The target is a protein containing the N-terminal domain of a TrmB-type transcription regulator. Its site combines helical surfaces, loops and a little of a strand, and the binder is a nanobody with three binding loops, CDR1 to CDR3.

Target sequence: MANNILVKDFLKNEEIFTPLQLNLIKTLKEHGALTRRELVRQLKTPRTTIYDNLVKLKKKQLVKKFSRNNNKQGRPKVYWDLSED

Starting nanobody: QVQLVESGGGLVQAGGSLRLSCAASGSDFRFYTIGWYRQAPGKQRELVAAIAVSGSTEYADSVKGRFTISRGNAKNTVYLQMNSLSVEDTAVYYCAAWQYVRDPYTGAVTIYDYWGQGTQVTVSS

All structures and binding outcomes here are predicted rather than measured. Residues are numbered sequentially along each chain, not by an antibody scheme. Each variant edits the best nanobody so far, called the baseline, and is compared with it.

What does Q99Y do in CDR3?

Predicted binding is about the same, so the baseline keeps Q99. Glutamine and tyrosine both rest against target L22, and the ring finds no additional partner.

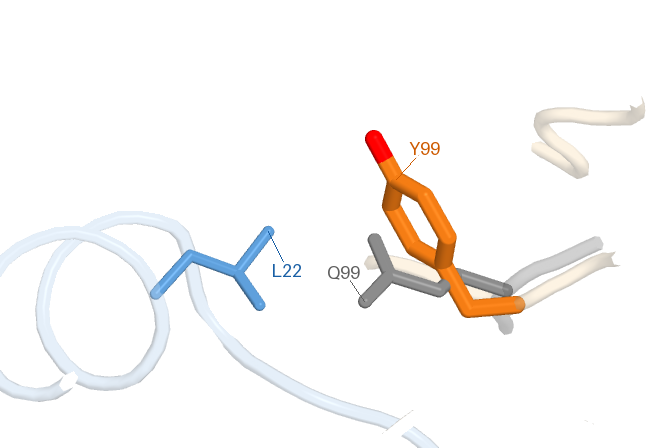
Q99Y beside target L22, with the old side chain gray, the new one orange and target residues blue. The close-ups each come from a single predicted structure, whose polar contacts are dashed; the text goes by what most predictions agree on, which may be fewer bonds.

How does S54R in CDR2 fare?

It is expected to enhance affinity and becomes the baseline. Serine only grazes target E15, whereas arginine forms a salt bridge with it, lies against target K60 and hydrogen-bonds to that lysine's backbone. Its length and positive charge probably let it use partners that serine cannot.

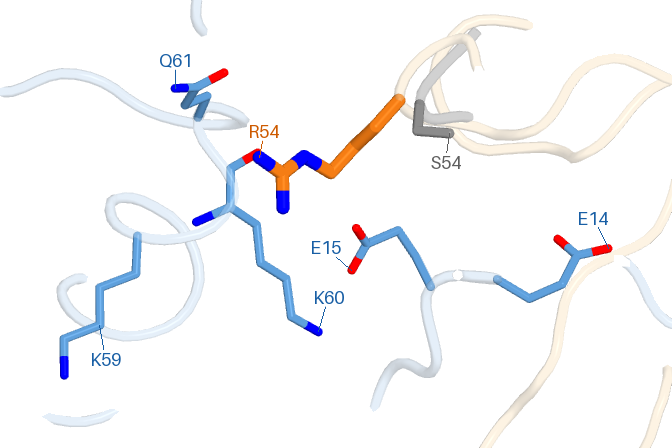
S54R with target E14, E15, K59, K60 and Q61.

What happens with D28L, V53I and Y100R, one edit in each CDR?

The variant is predicted to bind more tightly, and all three edits carry forward. L28 adds target K26 to its contact with K29, while I53 meets target E15 and F17 as valine does. R100 keeps tyrosine's contacts and adds a salt bridge to target E14, a hydrogen bond to the K8 backbone and contact with V7. Arginine seems suited to this acidic loop, though the edits' contributions cannot be separated here.

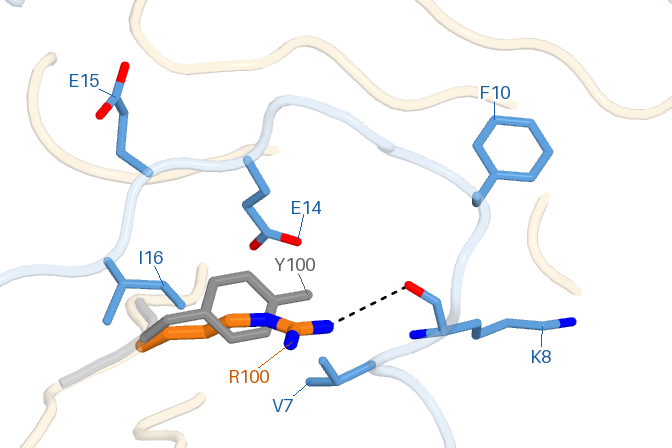
Y100R with target V7, K8, E14 and I16.

What about L28D, E58D and R102Q, again spread across the CDRs?

Predicted binding is weaker, and the baseline stands. D28 gains a salt bridge to target K29 but loses K26, the shorter D58 loses target L11, and Q102 keeps arginine's contacts. The nanobody also shifts, and its R30 loses a salt bridge to target D85. One new charge pair evidently does not ensure an overall gain.

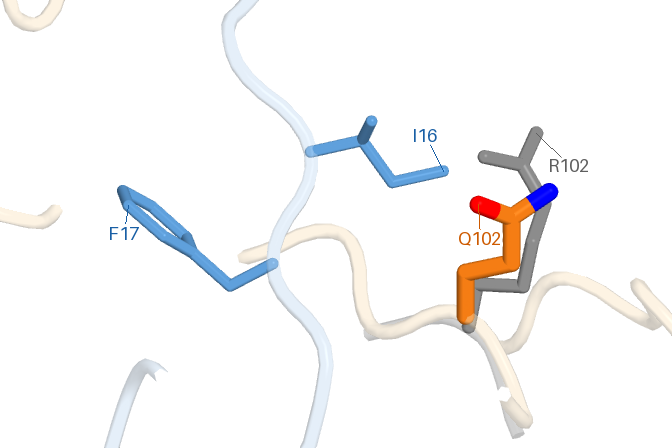
R102Q with target I16 and F17.

What is the effect of R102W in CDR3?

It is predicted to destabilize the complex and is not kept. The backbone hydrogen bond with target F17 survives, but contact with target I16 disappears. A flexible arginine may lie along I16 in a way that the rigid indole cannot.

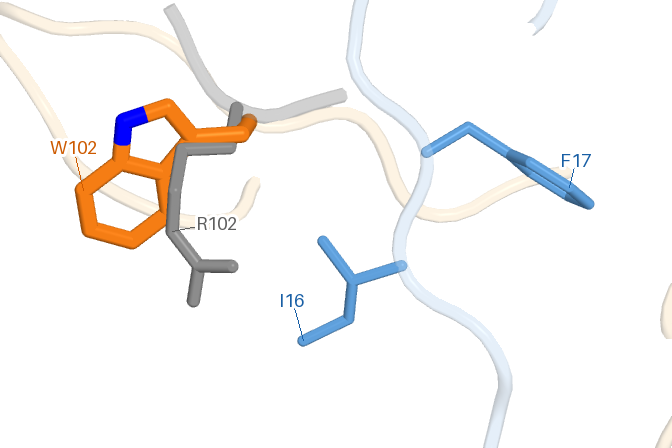
R102W with target I16 and F17.

How does Y59A in CDR2 combine with R100N and D113S in CDR3?

This variant is less likely to bind, by the model, and is set aside. N100 retains target I16 and F17 but loses V7, K8 and the E14 salt bridge. The other edits remove only faint contacts, from binder Y59 to target F10 and from binder D113 to target N3 and N4. Shortening residue 100 is thus a plausible cause, though it is not isolated.

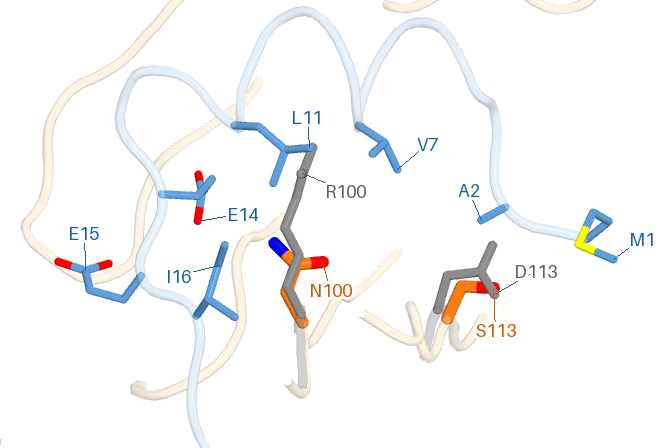
R100N and D113S with target residues including V7, E14 and I16.

What follows from A50W, R54Y and E58I, all in CDR2?

Predicted binding is far weaker, so none is kept. Y54 touches target E15, K60 and L62 but lacks arginine's salt bridge and hydrogen bond. W50 meets target D9 and F10 instead of L11, and I58 only skims the surface. The nanobody changes position, perhaps reflecting both added bulk and lost polar bonds.

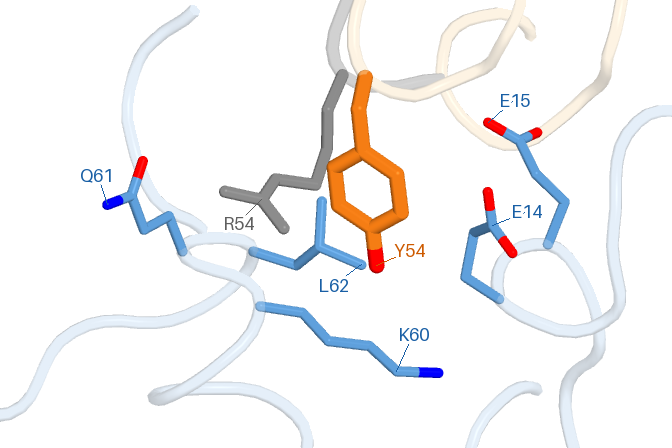
R54Y with target E15, K60 and L62.

How does the model respond to T33A in CDR1?

The edit is predicted to stabilize the complex and joins the baseline. Alanine gives up threonine's hydrogen bond to target E14 but still touches that residue. The nanobody resettles: its I53 gains a backbone hydrogen bond to target E14, and its framework residue L47 moves from target F10 to I5 and V7. The smaller side chain may permit a fit worth more than the lost bond.

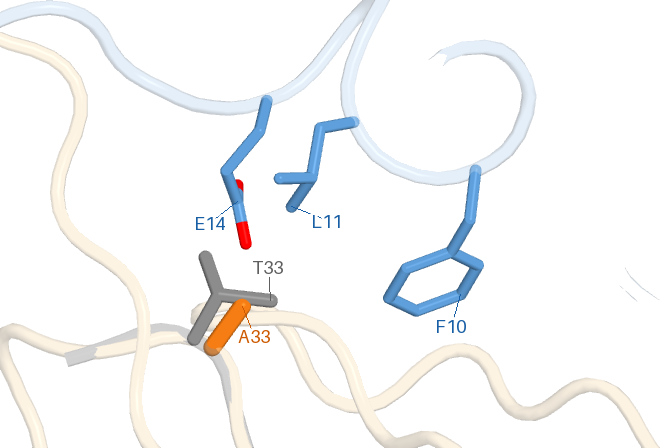
T33A with target F10, L11 and E14.

What does E58M do in CDR2?

Expected affinity is essentially unchanged, and E58 stays. Methionine keeps target F10 and adds L6, but binder L47 loses target I5 and V7, so gains and losses may cancel.

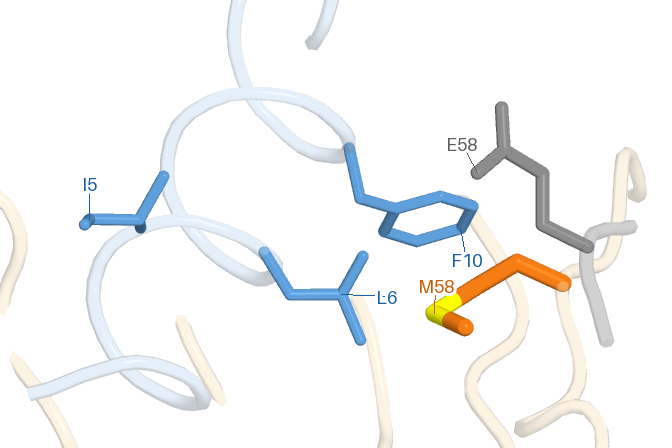
E58M with target I5, L6 and F10.

How does R100T in CDR3 compare with the baseline?

It is expected to reduce affinity, so arginine remains. In the current baseline, R100 lies along target L11, K12 and E14 and hydrogen-bonds to the backbone of each. Threonine loses all three, keeping only target I16 and the backbone bond with F17. This single edit suggests that arginine's reach and multiple hydrogen-bond donors matter here.

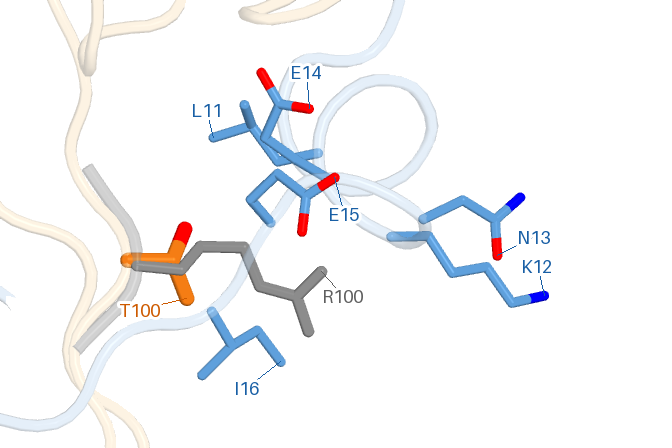
R100T with target L11, K12, E14 and I16.

And E58D in CDR2, on its own?

Predicted binding holds level, and the baseline is retained. Both acids rest against target F10, so the extra length of glutamate appears unimportant in this arrangement.

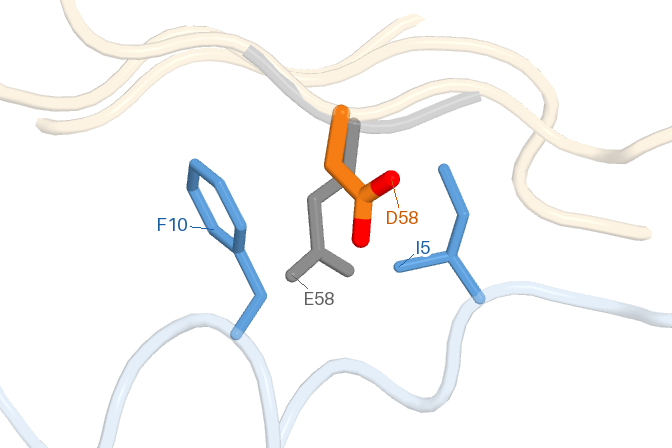
E58D with target I5 and F10.

What comes of I51W in CDR2?

The variant is predicted to bind more weakly and is dropped. Either side chain merely brushes target F10, so direct contacts do not explain the result. The bulky ring may act indirectly, since binder L47 and D61 lose contacts near the target's N-terminus, although others form elsewhere.

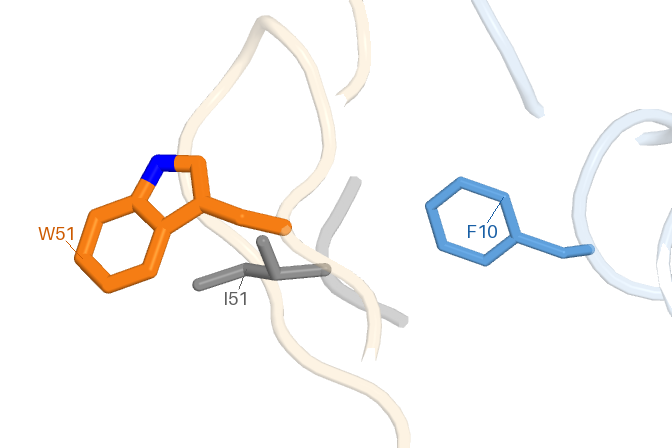
I51W beside target F10.

What happens when F31Y in CDR1 accompanies I53L and Y59F in CDR2?

Binding is about as likely as before, by the model, and the baseline does not change. Y31 occupies the same hydrophobic patch of target I25, L62 and L82. L53 keeps target E15, F17 and the backbone bond to E14, while residue 59 stays at the margin. These conservative edits appear to preserve the fit.

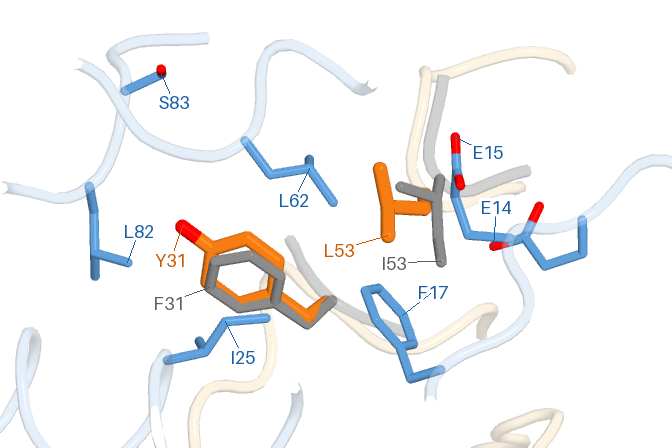
F31Y and I53L with target E15, F17, I25, L62 and L82.

How do R100L, R102M and V109Y fare together in CDR3?

They are expected to reduce affinity sharply and are discarded. Leucine's side chain cannot donate hydrogen bonds, so those from residue 100 to target L11, K12 and E14 vanish. M102 loses target I16, while Y109 keeps it and adds K8. Removing both arginines probably costs more than the tyrosine supplies.

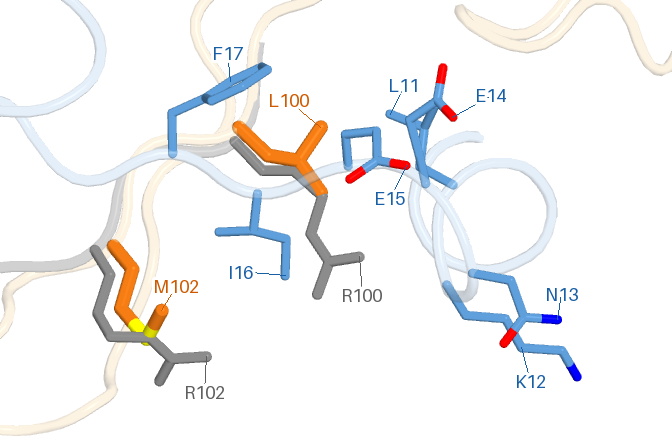
R100L and R102M with target L11, K12, E14, I16 and F17.

What is the effect of I53N in CDR2?

Predicted binding is weaker, so I53 stays. Asparagine preserves the backbone hydrogen bond to target E14 but loses isoleucine's packing against E14, E15 and F17. A nonpolar side chain seems to suit this spot, since valine, isoleucine and leucine all reach the target's F17.

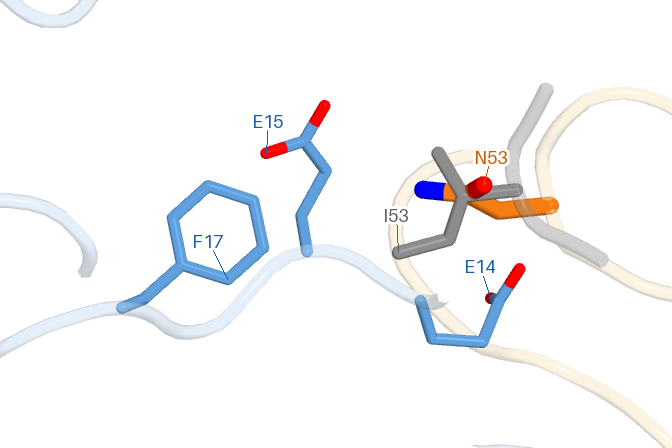
I53N with target E14, E15 and F17.

What do L28W, R54H and R100D do across the three CDRs?

They are predicted to destabilize the complex greatly and are not adopted. The nanobody shifts, and W28 has no lasting target contact. H54 trades the salt bridge to target E15 for a hydrogen bond and loses the bond to the K60 backbone. D100 loses arginine's side-chain hydrogen bonds and may be repelled by target E14. Any of these could contribute.

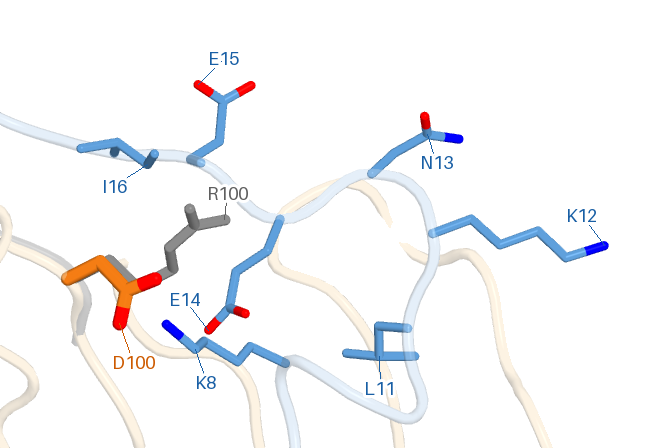
R100D with target L11, K12, E14 and I16.

Which design ranks highest overall?

It is the variant carrying D28L, T33A, V53I, S54R and Y100R. Its predicted binding is far stronger than that of the starting nanobody, and its interface is modelled with confidence.

Final sequence: QVQLVESGGGLVQAGGSLRLSCAASGSLFRFYAIGWYRQAPGKQRELVAAIAIRGSTEYADSVKGRFTISRGNAKNTVYLQMNSLSVEDTAVYYCAAWQRVRDPYTGAVTIYDYWGQGTQVTVSS

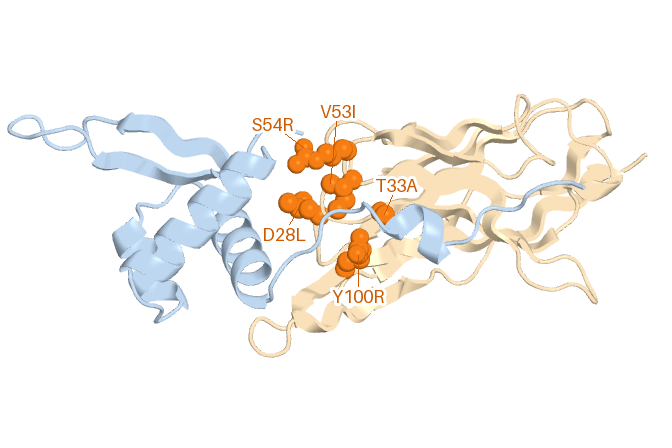
The whole final complex, with the target pale blue, the binder pale orange and side chains that differ from the start as orange spheres.

What does this target want from a binder?

The predictions favor a binder that grips the target stretch from L11 to F17. They favor arginine at binder position 100 to bond with the target backbone, at 54 to pair with target E15, and at 102 to lie along target I16. The backbones of 100 and 102 also bond with target F17. Around these, the model prefers a small alanine at 33 and an aliphatic residue at 53. An aromatic ring at 31 covers target I25, L62 and L82, and leucine at 28 meets target K29, though neither position is varied alone.

Binder positions 58 and 99 tolerate the single edits tried. The predictions argue against replacing the three arginines, putting polar asparagine at 53, or placing tryptophan at 51 or 102.